Client: A glutamate sits on one of this target's helices, with two binder serines hydrogen-bonded to it and greasy side chains nearby. What are we looking at?

Consultant: A nanobody against a DNA helicase from Bacillaceae, possibly just one domain of it. All the structures and binding outcomes here are computational predictions, and none is measured in a laboratory.

Client: The target sequence is: MTNKIPRKTLKRIEEDIENNNLGKARDRLHGLIFTYPNELHLRKKLGDIYYTLQYPEMAGRYWYLEEHKVKL

The starting nanobody, numbered sequentially along its chain, is: QVQLVESGGGLVQAGGSLRLSCAASGFIDGLDYLGWYRQAPGKEREFVAAISLISDRTYYADSVKGRFTISRDNAKNTVYLQMNSLKPEDTAVYYCAVIRSILTLSPGSVDYWGQGTQVTVSS

Predicted structure:
């Protein structure tokens, strides 16, 4: 958890996940990664969302970007 | 690179209470959830409770709702599990866990495990 990422946005993502609005959570995470590309934990989270949405190729792609610290 | 150290386990009579503690250390930036799983003899690890490090929202397995309470202190490095009205069925090794996602609650969604602390509830 870093001081750069707005807490309000993180809470919105959590709420979207809890309410099963995974498409919204995915879209917010894409926006966060664009803004904070070096925050690797966001990539892991997006991969998990893709996996739950049953897109394993996309999940694997974001997990790979996290594990290998790929510059974006 | 997160270390989790549990304490507070022990032997207690049915109807009694215990309080488990989990101290987290290391690189804790970006963690979303801390919580507890348990493993009874001959069974797989099962989810017990979690707390969000983002919102302080709490989550419980149905089998412990109303009896167990998860909390954390203001320092945000220690998580507690208050276990009341204990039953022999609660006998297990309790593991502190860094939980990646609460969507599945499977042990596969856990990034880091503690070593575990034994809780034994006698009848």
């Amino acid at each position: 958890m870093t001081n750069k990422i707005p807490r309000k946005t993180l809470k919105r993502i959590e709420e979207d996940i809890e309410n099963n609005n995974l498409g919204k959570a995915r879209d917010r995470l894409h926006g966060l990664i664009f803004t904070y590309p070096n925050e690797l934990h966001l990539r892991k989270k997006l991969g998990d969302i893709y996996y739950t949405l049953q897109y394993p190729e996309m999940a694997g792609r974001y997990w790979y970007l996290e594990e290998h610290k790929v510059k974006l | 690179q997160v270390q989790l150290v549990e304490s507070g386990g022990g032997l207690v009579q049915a109807g009694g209470s215990l309080r488990l503690s989990c101290a987290a250390s290391g690189f804790i930036d970006g963690l979303d959830y801390l919580g507890w799983y348990r493993q009874a003899p001959g069974k797989e690890r099962e989810f017990v409770a979690a707390i969000s490090l983002i919102s302080d929202r709490t989550y419980y397995a149905d089998s412990v709702k109303g009896r167990f309470t998860i909390s954390r202190d203001n320092a945000k490095n220690t998580v507690y599990l208050q276990m009341n009205s204990l039953k022999p069925e609660d006998t297990a090794v309790y593991y502190c866990a860094v939980i990646r996602s609460i969507l599945t609650l499977s042990p596969g969604s856990v990034d880091y495990w503690g070593q575990g602390t034994q809780v034994t509830v006698s009848s």

Consultant: Your glutamate is the target's E14. Its helix, which also carries R7, L10, K11, I17 and E18, faces CDR2. A second helical stretch offers K44, K45 and D48 to charged residues in CDR1 and CDR3.

Client: Take L103D in CDR3, where the leucine rests against the target's I17.

Consultant: It is expected to hurt badly, and the model cannot place the binder reliably. A negative charge is probably a poor neighbour for that hydrophobic side chain.

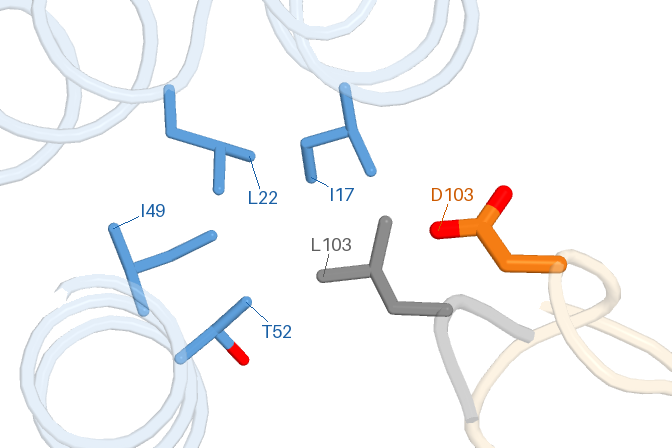
L103D near the target's I17, L22, I49 and T52, with the old side chain gray, the new one orange and target residues blue. Each close-up shows one of several predicted models, with close polar atoms joined by dashes; a bond that most other predictions lack is treated as absent in the text.

Client: What about G30P? That CDR1 glycine only grazes the target's H41.

Consultant: This design is predicted to bind more tightly and becomes the current lead. Proline packs against the target's L10 and H41, and the binder's F27 and D29 also reach H41, though CDR2 gives up contacts with R7 and E18. The ring likely stiffens the loop while adding nonpolar surface.

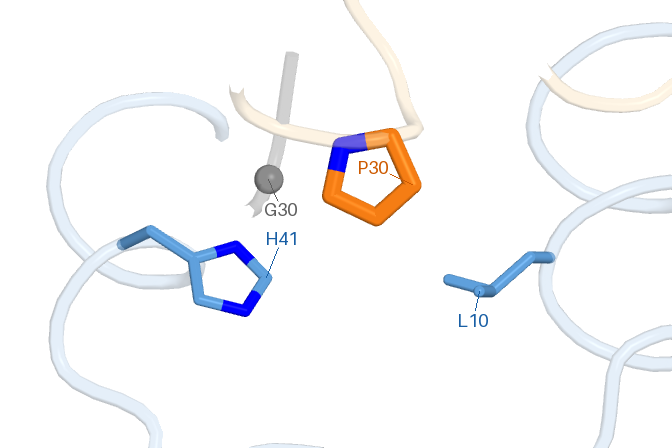
G30P with the target's L10 and H41, the old binder overlaid on the new pose.

Client: On top of that, S52R? The CDR2 serine hydrogen-bonds to the target's E14.

Consultant: It is expected to help, so the current lead is now G30P+S52R. Arginine lies against E14 and forms salt bridges with both E14 and E18, while the binder's R57 also pairs with E14. A long, positive side chain seems well suited to two acids one helical turn apart.

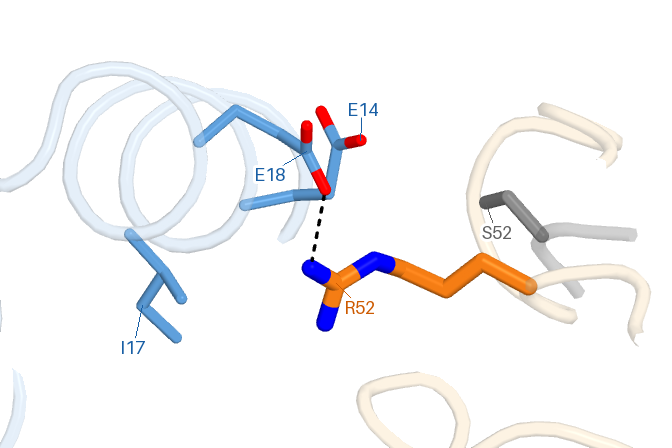
S52R with the target's E14, I17 and E18.

Client: How about L31H? This CDR1 leucine nestles among the target's L10, I13, E14 and K45.

Consultant: The prediction is much weaker binding, with no dependable pose. Leucine spans both helical stretches, and a polar ring probably fits that largely greasy space poorly.

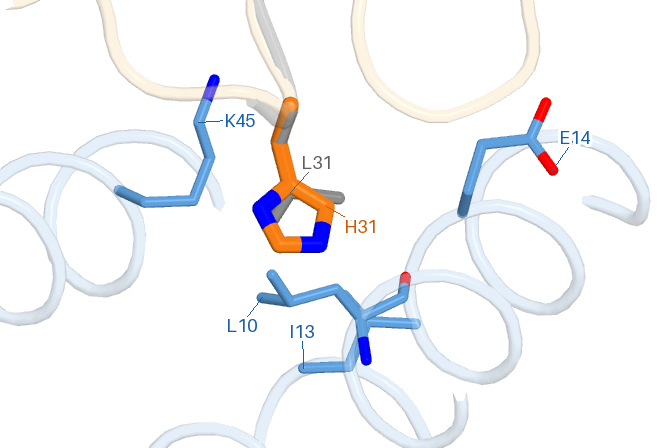
L31H overlaid on the earlier pose, with the target's L10, I13, E14 and K45.

Client: And L53S, at a CDR2 position with no lasting target contact in the current lead?

Consultant: That is expected to hurt a great deal. Serine makes no lasting contact either, and the binder's Y33 gains a hydrogen bond to the target's E18, so the contacts don't explain the loss. Perhaps leucine supports the loop's shape.

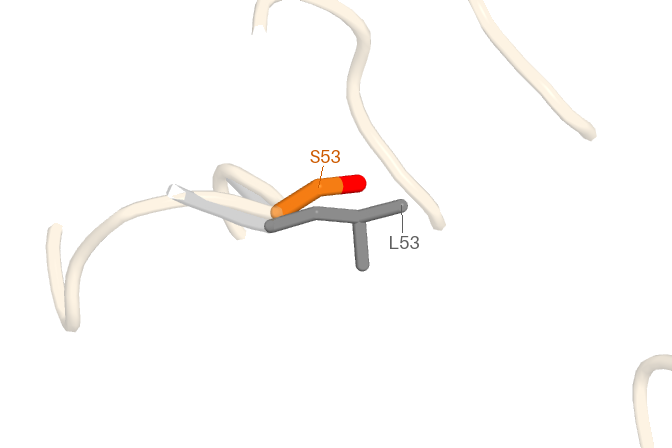
L53S, with no target residue near enough to show.

Client: What happens with R57Y? The CDR2 arginine pairs with the target's E14 and leans on E18.

Consultant: The design is predicted to bind far more weakly, and no convincing pose emerges. Tyrosine removes a positive charge beside two acids, which is the likely cost.

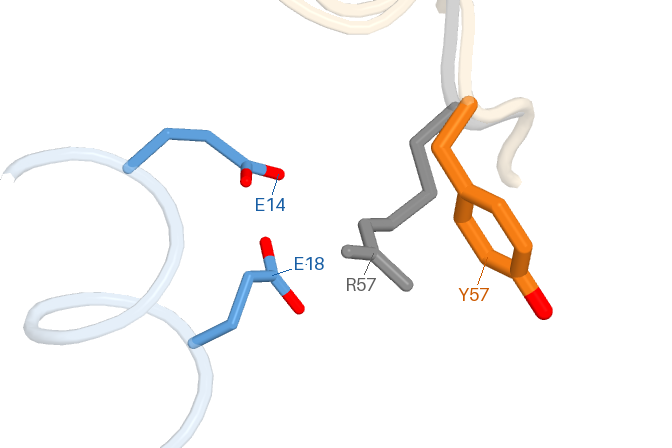
R57Y overlaid on the earlier pose, with the target's E14 and E18.

Client: Consider S101G in CDR3, where the serine has no consistent target contact.

Consultant: Tighter binding is predicted, making G30P+S52R+S101G the current lead. Glycine only brushes the target's I17 and K45, but the binder's neighbouring I102 now packs against D48 and I49. Losing the side chain may give the loop the room or flexibility to seat that isoleucine.

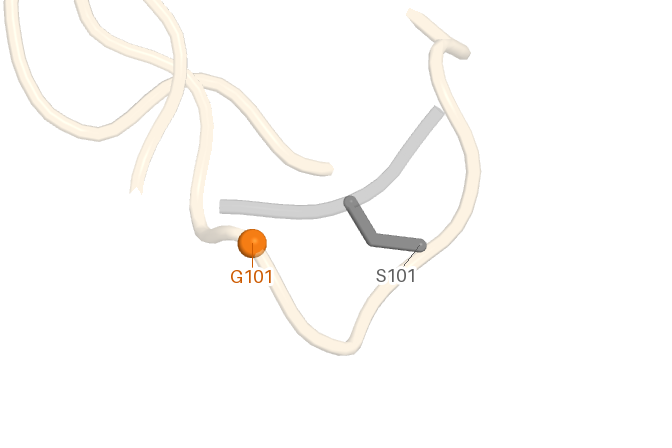
S101G, the old binder overlaid on the new pose, with no target residue near enough to show.

Client: What does D29E do? This CDR1 aspartate touches the target's H41 and K45, with a hydrogen bond to the first and a salt bridge to the second.

Consultant: It is expected to hurt severely. Glutamate keeps H41 but loses K45 and approaches the target's like-charged E39. The binder's F27 and L31 shed contacts, while its R100 finds new ones. One extra carbon apparently puts the charge in the wrong place.

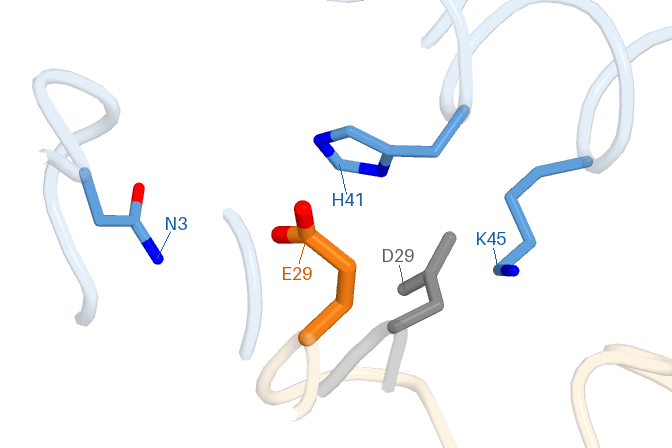
D29E with the target's N3, H41 and K45.

Client: Suppose we take R52W, replacing the arginine that bridges the target's E14 and E18.

Consultant: Binding is predicted to be much weaker, and the model finds no trustworthy placement. Tryptophan cannot make salt bridges, and its bulk may be hard to accommodate.

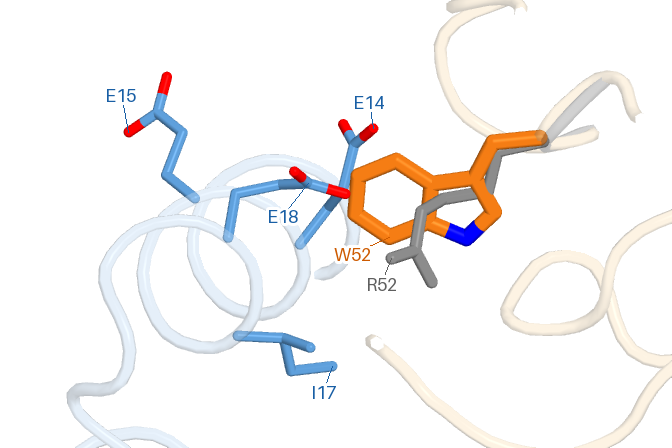
R52W overlaid on the earlier pose, with the target's E14, E15, I17 and E18.

Client: And R52F, at that same arginine between the two acids?

Consultant: It is expected to hurt, though less than tryptophan. Phenylalanine still packs against the target's E14, but both salt bridges go, as does the backbone hydrogen bond from the binder's I54 to R7. Packing seems to replace only part of what arginine offers.

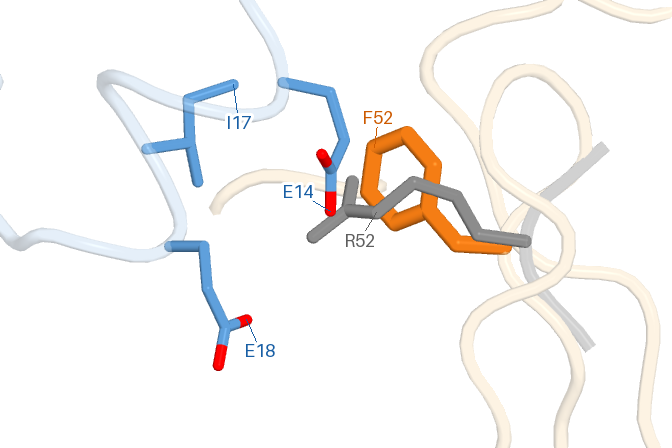
R52F with the target's E14, I17 and E18.

Client: What about I102L? The CDR3 isoleucine sits against the target's I17, K45, D48 and I49.

Consultant: Predicted binding is essentially unchanged, and the current lead keeps isoleucine. Leucine retains I17, D48 and I49 and trades K45 for T52. The spot appears to accept either aliphatic shape at this size.

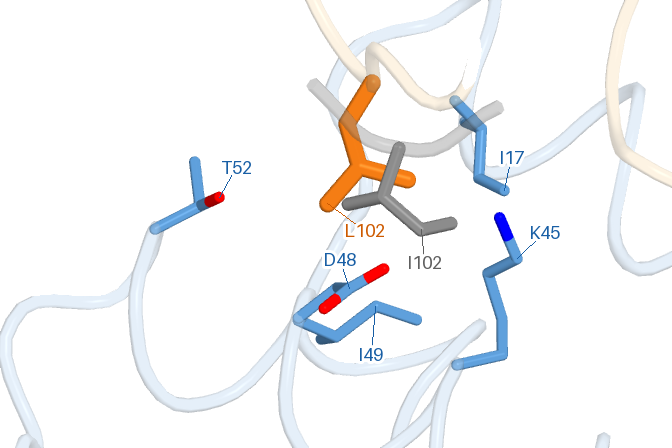
I102L with the target's I17, K45, D48, I49 and T52.

Client: How does R52S fare, swapping the arginine on the target's E14 and E18 for the original serine?

Consultant: This design is predicted to bind far more weakly. Serine hydrogen-bonds to E14 but makes neither salt bridge, and the binder's I54 loses packing against R7 and E14. Since all three replacements fall short, arginine's charge and reach together probably matter.

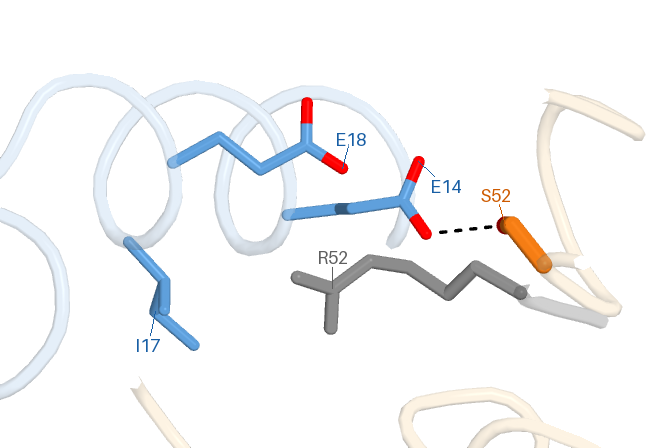
R52S with the target's E14, I17 and E18.

Client: Then L103N? In the current lead, that leucine just skims the target's T52.

Consultant: No real difference is expected, so leucine stays. Asparagine skims T52 too. The position now looks peripheral. The earlier aspartate carried a charge and replaced a leucine resting on I17, and either fact could explain the contrast.

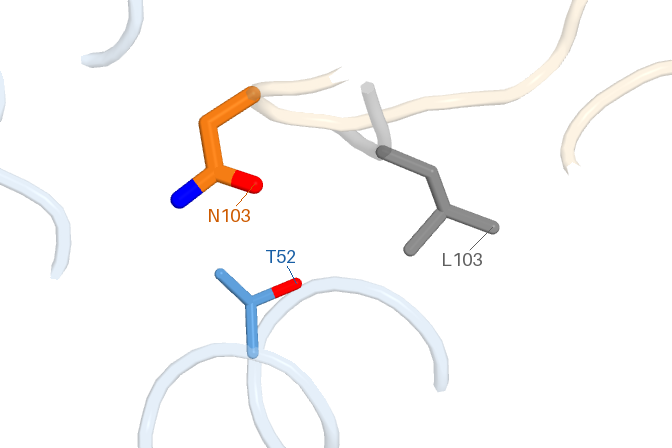
L103N with the target's T52, the old binder overlaid on the new pose.

Client: What of I54W? This CDR2 isoleucine covers the target's R7, L10, K11 and E14, with a backbone hydrogen bond to R7.

Consultant: Weaker binding is predicted. Tryptophan covers the same residues and hydrogen-bonds to E14, but the bond to R7 disappears and the binder's L31 no longer packs on E14. The larger ring may nudge the loops out of position.

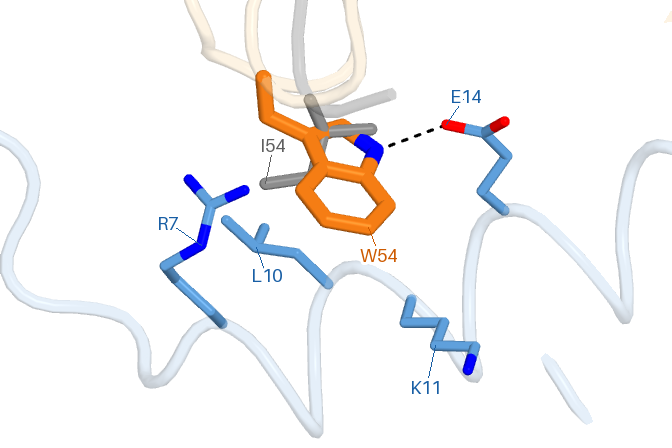
I54W with the target's R7, L10, K11 and E14.

Client: And I102F, at the isoleucine touching the target's I17, K45, D48 and I49?

Consultant: It is expected to hurt. Phenylalanine keeps those partners, reaches the target's I13, A25 and L29, and adds a backbone hydrogen bond to T52, while the binder's L31 loses K45. The contacts alone don't account for the result, but the ring may crowd a space that suits isoleucine and leucine.

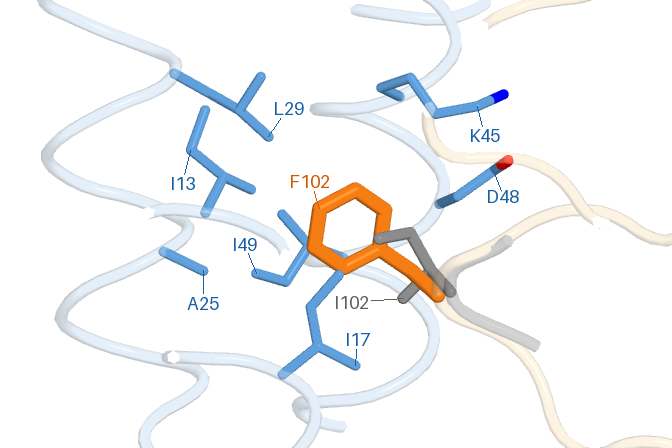
I102F with the target's I13, I17, A25, L29, K45, D48 and I49.

Client: What would P30I do? In the current lead, the proline packs against the target's T2 and L10.

Consultant: The design is predicted to bind more weakly. Isoleucine holds L10 but loses T2, and the binder's R72 comes near the target's like-charged R7. Nonpolar surface without proline's backbone constraint seems to be insufficient.

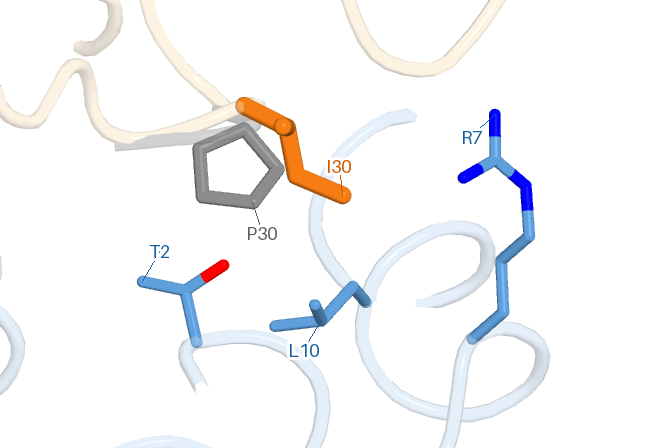
P30I with the target's T2, R7 and L10.

Client: And P30G, exchanging that proline on the target's T2 and L10 for the original glycine?

Consultant: A large loss of binding is predicted. Glycine hardly reaches L10, the binder's I54 loses its hydrogen bond to R7, and its R100 loses the salt bridge to D48. Glycine offers neither packing nor stiffness, which may be why it fares worse than isoleucine.

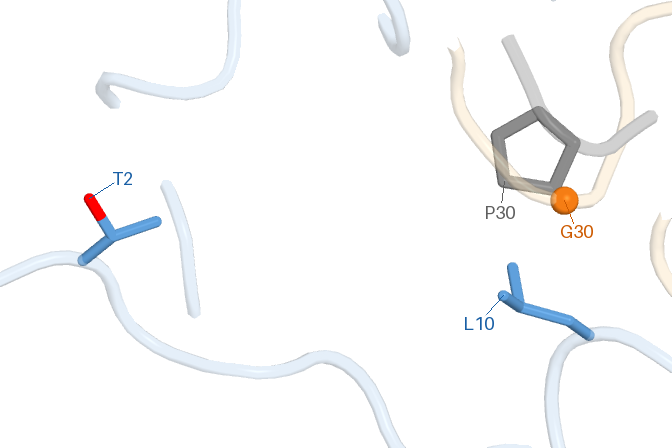
P30G with the target's T2 and L10.

Client: Which design comes out best overall?

Consultant: G30P+S52R+S101G, which is predicted to bind far more tightly than the start, with a confidently modelled interface. Its sequence is: QVQLVESGGGLVQAGGSLRLSCAASGFIDPLDYLGWYRQAPGKEREFVAAIRLISDRTYYADSVKGRFTISRDNAKNTVYLQMNSLKPEDTAVYYCAVIRGILTLSPGSVDYWGQGTQVTVSS

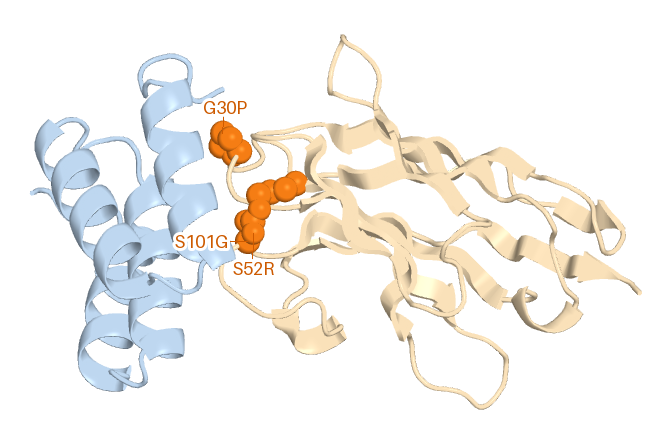
The final complex, with the target pale blue, the binder pale orange and the side chains that differ from the start as orange spheres.

Client: So what does this target want from a binder?

Consultant: The predictions favor positive charge facing the target's E14 and E18, supplied by the binder's R52 and R57, with S55 and Y59 adding hydrogen bonds. Around the target's K45 and H41, they favor a short acid at binder position 29. The binder's D32, R100 and D111 pair with the target's K45, D48 and K44 respectively, though no mutation probes them.

Over the target's L10, I13, I17 and I49, they favor medium aliphatic side chains from the binder: L31, I54, and isoleucine or leucine at 102. Loop shape also seems to count, with proline at 30, glycine at 101 and leucine kept at 53.

They disfavor aromatic replacements at binder positions 52, 54, 57 and 102, histidine at 31, a longer acid at 29 and, at least in the starting design, an acid at 103 beside the target's I17.